A phenylalanine stands next to a proline on one helix of the target, a putative gamma-glutamylcyclotransferase from Deinococcus. Glutamates and arginines lie elsewhere in the same site, so a binder meets both nonpolar and charged surface. The starting design, a 67-residue minibinder, laid its second helix and C-terminal tail against this site.

Target sequence: MTVPVAVPGIGPLTTVFVYGTLMPGERNAGVAARGGTFTAQPATLRGHRLLHLTPEAYPAVIPGIAQDFVLGHALTYTPADWHAALPFLDALEGTEETPPLYTREQVELDVEGGQLLPAWVYLYARADRLEQPGADAIASGDWREAPDRMRPRPSDR

Starting design: QKLTLEELAREMRAEGTATALRLFRSKVRYGLRQGDPDARAFMANPANQEFMREIEEVLKQHPPDGN

Here is the predicted structure of the unmutated complex.
Amino acid sequence: MTVPVAVPGIGPLTTVFVYGTLMPGERNAGVAARGGTFTAQPATLRGHRLLHLTPEAYPAVIPGIAQDFVLGHALTYTPADWHAALPFLDALEGTEETPPLYTREQVELDVEGGQLLPAWVYLYARADRLEQPGADAIASGDWREAPDRMRPRPSDR
Amino acid sequence: QKLTLEELAREMRAEGTATALRLFRSKVRYGLRQGDPDARAFMANPANQEFMREIEEVLKQHPPDGN
């Protein structure tokens, strides 16, 4: 007899905040849909900074000061679809790399109507990279302002 | 339609890009962490164990994309 063990990423939380290549219409949007369906709504992550990484052509989000914010979308899945989607999201975000590219953390989002919505977010995990050239703040909080965001992923051919 | 890991692996062996292989590896690892019987059966097969090692070799040369 075994007692079920809580596993990270399987709790009651089945919403993920996306703010870069996973957003609807962006180059990796299809990854979010591979595990199943979701509803999407605009959302804002406060207290966090948005940076754009060059030449990588993808964003980094890290904790910031209270006035910092990031614009994006909350994608909400059913529990079954979340279970199916999560390994694909983690793979894209490199959470299983050594060292991790991003880590999955819990946050609260501002959504329509002034409500707070709990969600997962992938925060950038390579602090040393952010000390190098090519890590530039996007003050608007909107990654769609990045000039190279439509870049194909040539390293994957 | 839900595919088993064996069925997915057939596709990965035939047509797997580095991106697809990274996703497949994550799915196998996640299933093992969940105690999923499909993942346990998949990894019990020595041919699949070898396939996972081959995947690791490919992925060393292909870094992940970002968010």

All structures and outcomes described here were computed, and none was tested at the bench. A script chose the replacements, and each variant was built from and compared with the incumbent, the best design up to that point.

## Variant 1: Y30K

Y30K was predicted to impair binding. On the binder's second helix, Y30 had hydrogen-bonded to target H83 and rested against L86 and P87. The lysine variant could not be placed reliably, perhaps because a flexible, charged chain covers this largely nonpolar patch less well than a ring.

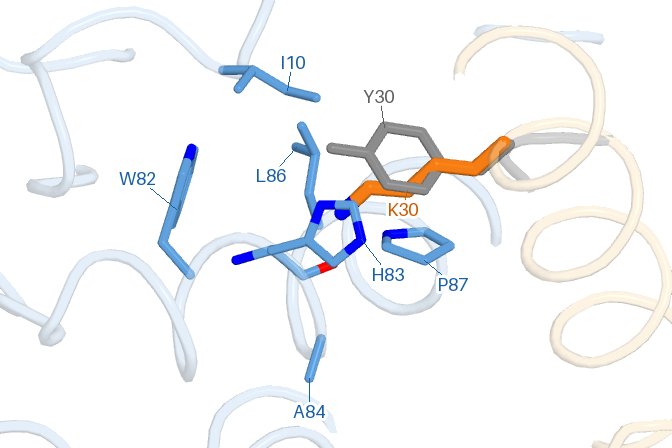
Y30K overlaid on the earlier pose near target H83, L86 and P87, with the old side chain gray, the new one orange and target residues blue. The close-ups each come from a single predicted structure, whose polar contacts are dashed; the text goes by what most predictions agree on, which may be fewer bonds.

## Variant 2: N67W

With N67W, predicted binding was reduced. The binder's terminal asparagine had nestled among target Y19, E93 and Y102, hydrogen-bonding to Y19 through its side chain and to T21, E93 and Y102 through its backbone. Tryptophan left the pose uncertain and may have been too bulky for this recess.

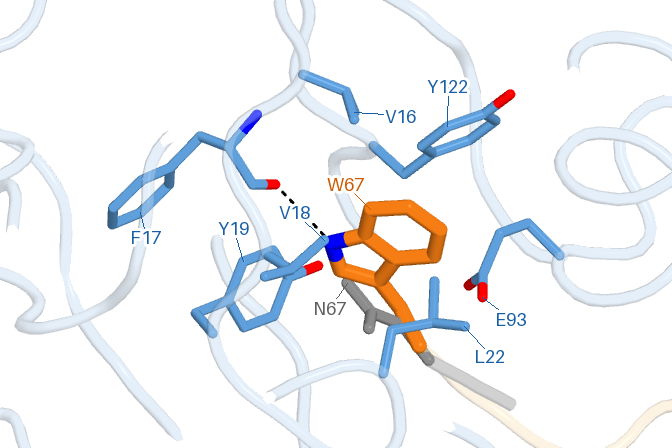
N67W beside target Y19, L22 and E93.

## Variant 3: T19E

T19E left predicted binding essentially unchanged. T19, on the second helix, had formed hydrogen bonds with target R153 and D156. Glutamate could be attracted by the former and repelled by the latter, but the variant's pose was too uncertain to tell. The starting design remained the incumbent.

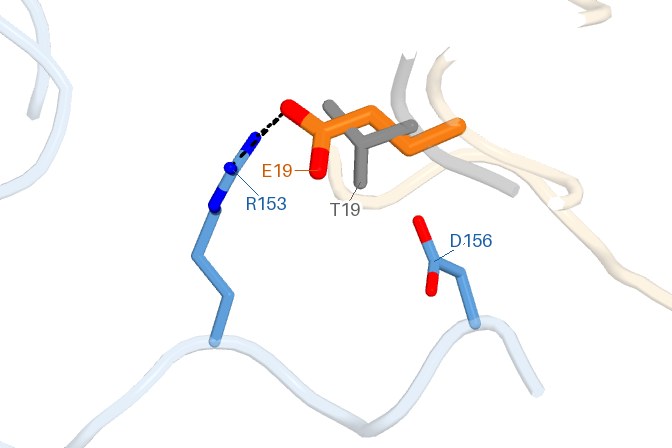
T19E near target R153 and D156.

## Variant 4: Y30G

Predicted binding fell with Y30G. Glycine removed the side chain that had met target H83, L86 and P87, and no dependable pose emerged. Glycine also tends to weaken helices, but the similar result with lysine suggested that the tyrosine itself mattered.

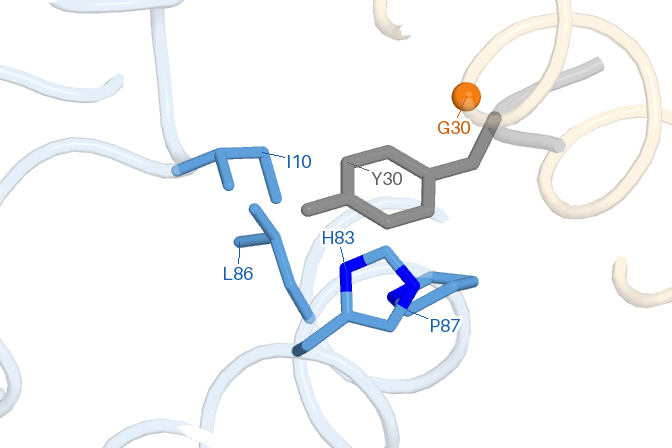
Y30G facing target H83, L86 and P87.

## Variant 5: D65F

The tail replacement D65F was predicted to impair binding. D65 had formed salt bridges with target R27 and R153 and a hydrogen bond with N28. Phenylalanine can supply neither kind of interaction, which plausibly explains why the variant lacked a well-defined placement.

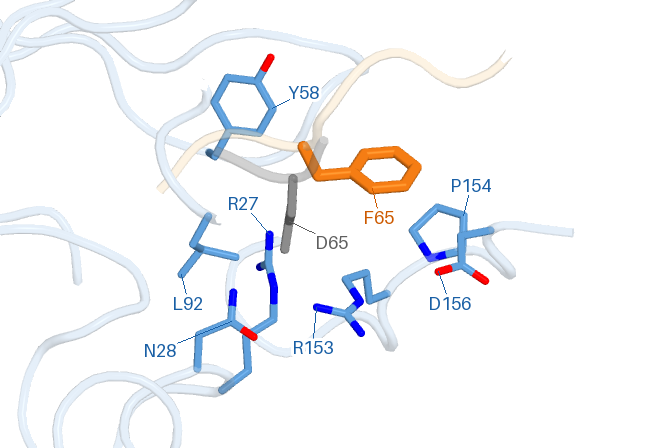
D65F among target R27, N28 and R153.

## Variant 6: V58I

V58I greatly improved predicted binding and became the incumbent. Neither valine nor isoleucine at this position on the fourth helix made lasting contact with the target. New contacts appeared elsewhere: binder E15 formed a salt bridge with target R34, while binder K27 hydrogen-bonded to the backbone of A84 and lay against F88. The slightly larger side chain may have adjusted the binder's own packing, although the contacts did not reveal a mechanism.

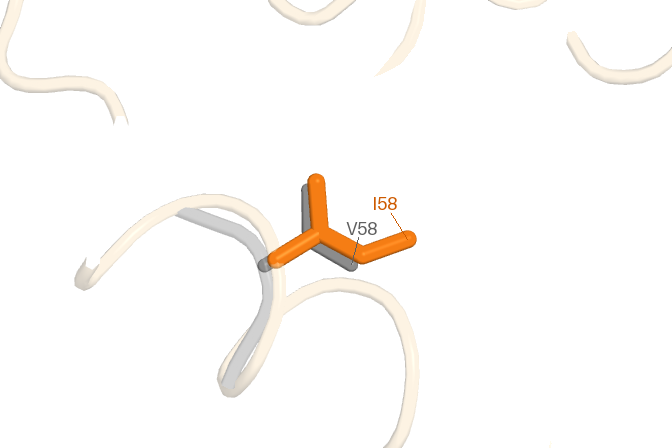
V58I, with no target residue near enough to be drawn.

## Variant 7: E15Y and D65Y

Together, E15Y and D65Y sharply reduced predicted binding. In the incumbent, E15 on the first helix paired with target R34, and D65 with target R153. The tyrosines removed both negative charges and the pose became unreliable, though the cost could not be divided between them.

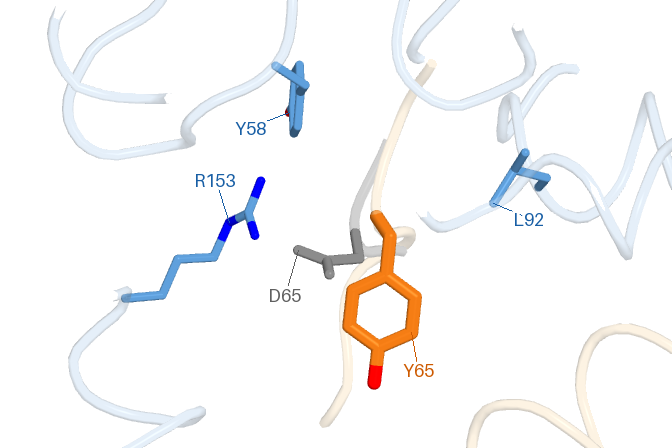
D65Y near target Y58, L92 and R153.

## Variant 8: E15D and G16D

The pair E15D and G16D was predicted to impair binding severely. E15 had reached target R34, whereas G16, in the following loop, only grazed R157. No trustworthy pose was obtained. Aspartate may have been too short at position 15, or the loop may have needed the flexibility of glycine.

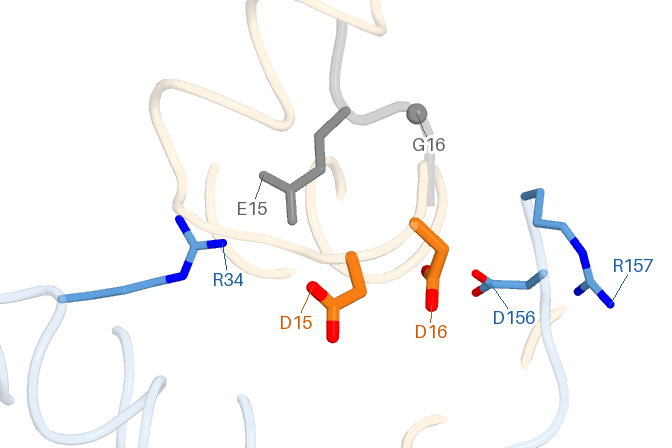
E15D and G16D overlaid on the earlier pose near target R34, D156 and R157.

## Variant 9: T19E

Applied to the incumbent carrying I58, T19E reduced predicted binding by a wide margin. The threonine had only brushed target D156, whereas the glutamate formed a salt bridge with target R34. Binder R29 also gained contacts with E96, but E15 and L23 lost their hold on R34, and K27 lost its hydrogen bond to A84. In this background, E19 appeared to compete for the arginine at the expense of a broader set of contacts.

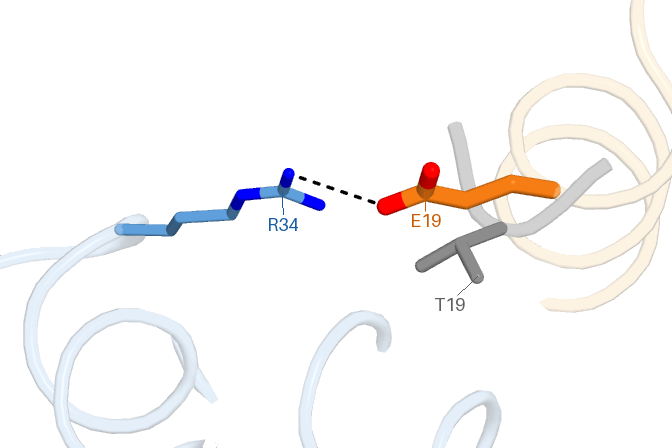
T19E beside target R34.

## Variant 10: M12F

M12F was predicted to improve binding and was carried forward. The methionine, on the first helix, had scarcely reached target R34 and F88, while phenylalanine packed against both. Its rigid ring probably filled the space better, offering a flat face suited to both an arginine and another aromatic ring.

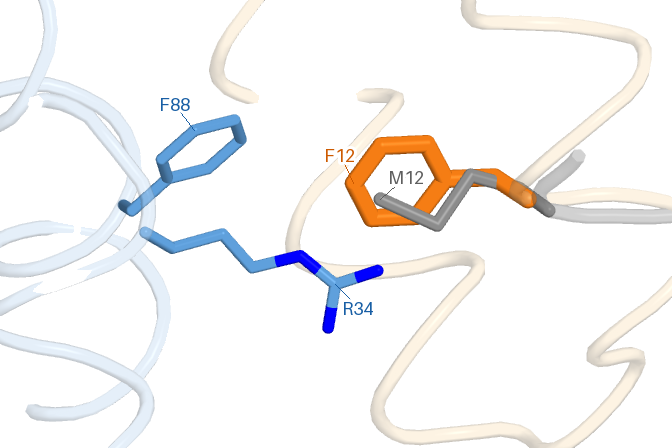
M12F against target R34 and F88.

## Variant 11: K60A

Predicted binding was about the same with K60A, and the replacement was not kept. Neither residue at this fourth-helix position engaged the target steadily, consistent with the lysine contributing little to the interface.

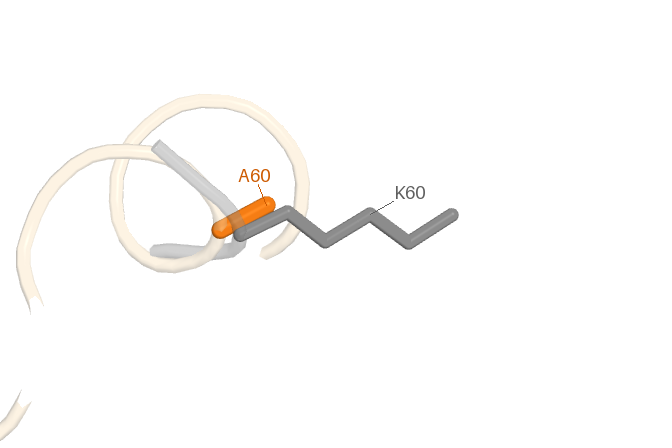
K60A, with no target residue within drawing range.

## Variant 12: E15G and G66V

Combining E15G with G66V caused a large drop in predicted binding. E15 had supplied the salt bridge to target R34, and G66 in the tail had lightly touched target Y58, L92 and L101. The variant had no reliable pose. Loss of the charge, or crowding of the tail by a branched side chain, could each account for this.

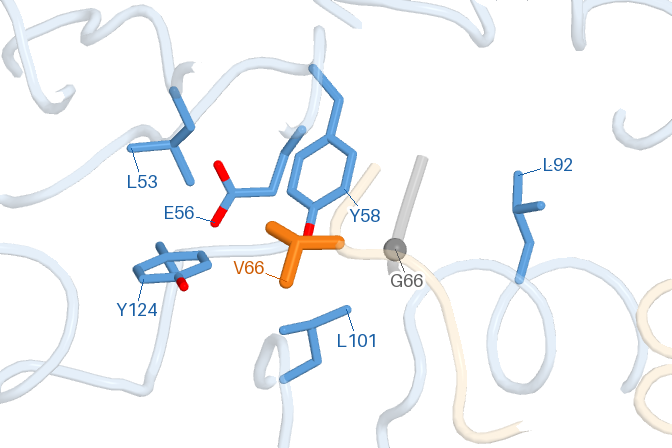
G66V overlaid on the earlier pose near target Y58, L92 and L101.

## Variant 13: N67D

N67D made no appreciable difference to predicted binding and was set aside. In this incumbent, N67 showed only a hydrogen bond from its backbone to target T21. Aspartate packed against Y19, L22, E93 and Y102 and made further hydrogen bonds, including to the backbone of T21 and L22. It also brought a negative charge close to E93, which may have offset those gains.

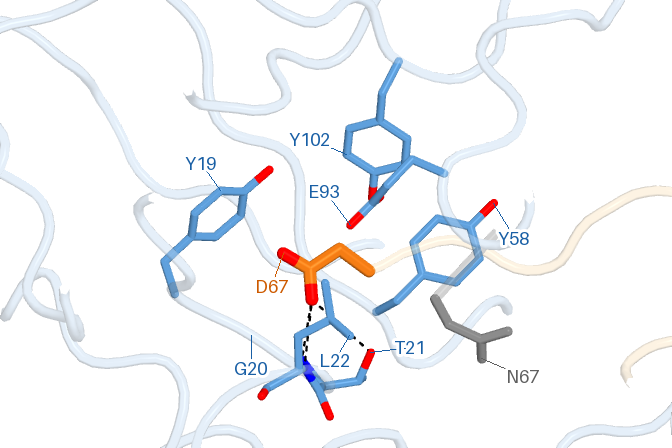
N67D among target Y19, T21, L22, E93 and Y102.

## Variant 14: F12L and R25I

Predicted binding was much reduced by F12L with R25I. Leucine did not maintain the packing of F12 against target R34 and F88, and isoleucine on the second helix gave up the salt bridge from R25 to target E97. The links from binder E15 to R34 and from K27 to A84 also disappeared. The disruption thus spread beyond the replaced residues, and neither replacement could be blamed alone.

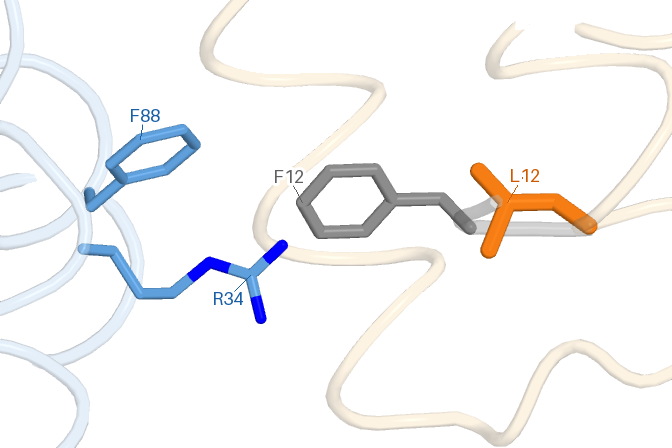
F12L near target R34 and F88.

## Variant 15: K27R and P64V

K27R and P64V together left predicted binding roughly level, so the incumbent stayed. Arginine packed against target A84, P87 and F88 but lacked the lysine's hydrogen bond to the A84 backbone. In the tail, valine touched target E97 as proline had. The salt bridge from binder R25 to E97 was lost, suggesting that it was either dispensable here or compensated by the added packing.

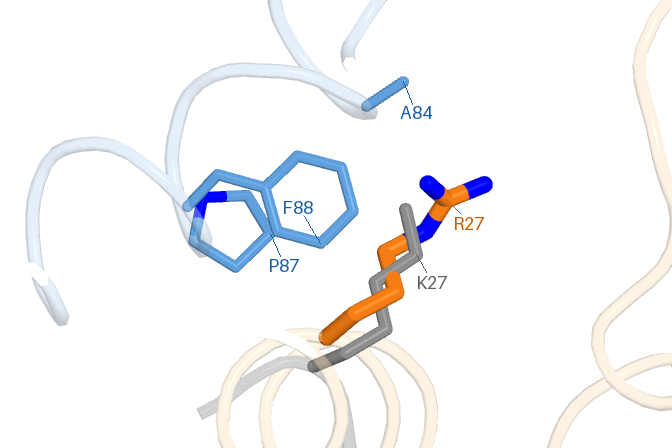
K27R beside target A84, P87 and F88.

## Variant 16: T19E and Q61N

T19E combined with Q61N was predicted to improve binding, and both entered the incumbent. Neither position 19 nor position 61, on the fourth helix, contacted the target consistently before or after, so the contacts did not explain the gain. E19 did not pair with target R34 as it had in variant 9, possibly because F12 now lay against that arginine. The benefit could not be assigned to either replacement.

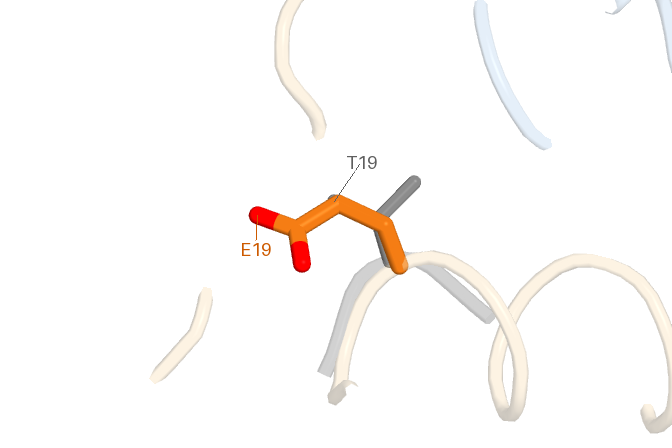
T19E, with no target residue close enough to appear.

## Variant 17: F12V and R22P

F12V with R22P was predicted to impair binding greatly. F12 had covered target R34 and F88, while R22 had rested on target A91 and formed a salt bridge with E97. The variant could not be positioned with confidence. Valine offers less reach than phenylalanine, and proline both removes the charge and tends to distort a helix, so either may have contributed.

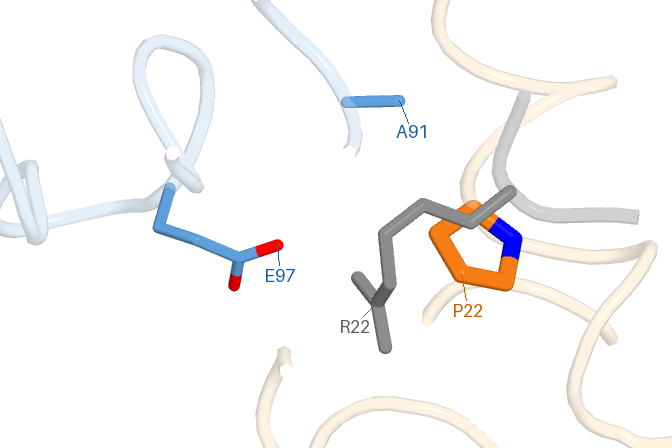
R22P near target A91 and E97.

## The resulting design and its site

The best design overall was variant 16, carrying M12F, T19E, V58I and Q61N. Its interface was modelled with confidence, and its predicted binding was far better than that of the starting design.

Final sequence: QKLTLEELAREFRAEGTAEALRLFRSKVRYGLRQGDPDARAFMANPANQEFMREIEEILKNHPPDGN

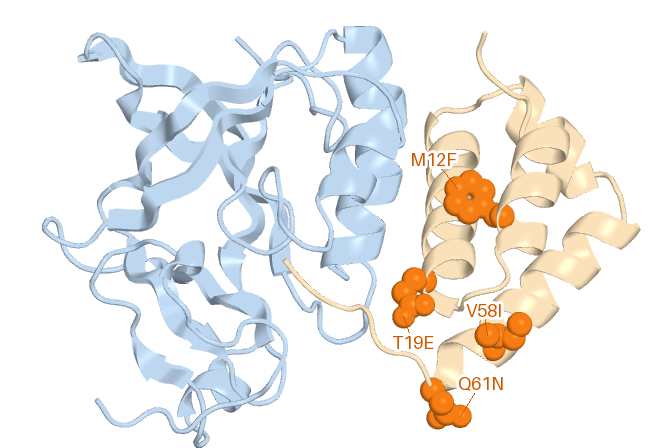
The final complex, with the target pale blue, the binder pale orange and side chains that differ from the start shown as orange spheres.

The predictions favored nonpolar cover for target F88 and R34, supplied by an aromatic ring at binder position 12 and by L23. Beside them, E15 paired with R34, although it was never replaced on its own. Along the second helix, S26 and K27 hydrogen-bonded to the target backbone at P87 and A84, and tyrosine at position 30 met H83, L86 and P87. The acidic edge of the site was matched by arginines, with binder R22 and R25 facing E97, and R29 and R33 facing E96.

In the tail, the models favored an acidic residue at position 65 near target R27, and a small polar residue, asparagine or aspartate, at position 67 near Y19, T21 and Y102, with glycine retained between them. Away from the interface, isoleucine was strongly preferred to valine at position 58.

The predictions argued against lysine or glycine at position 30 and aromatic bulk at positions 65 and 67. Variants that shrank F12 or replaced E15 also fared poorly, always in company with another replacement. Glutamate at position 19 depended on its background, and was disfavored when it took over target R34 and existing contacts gave way.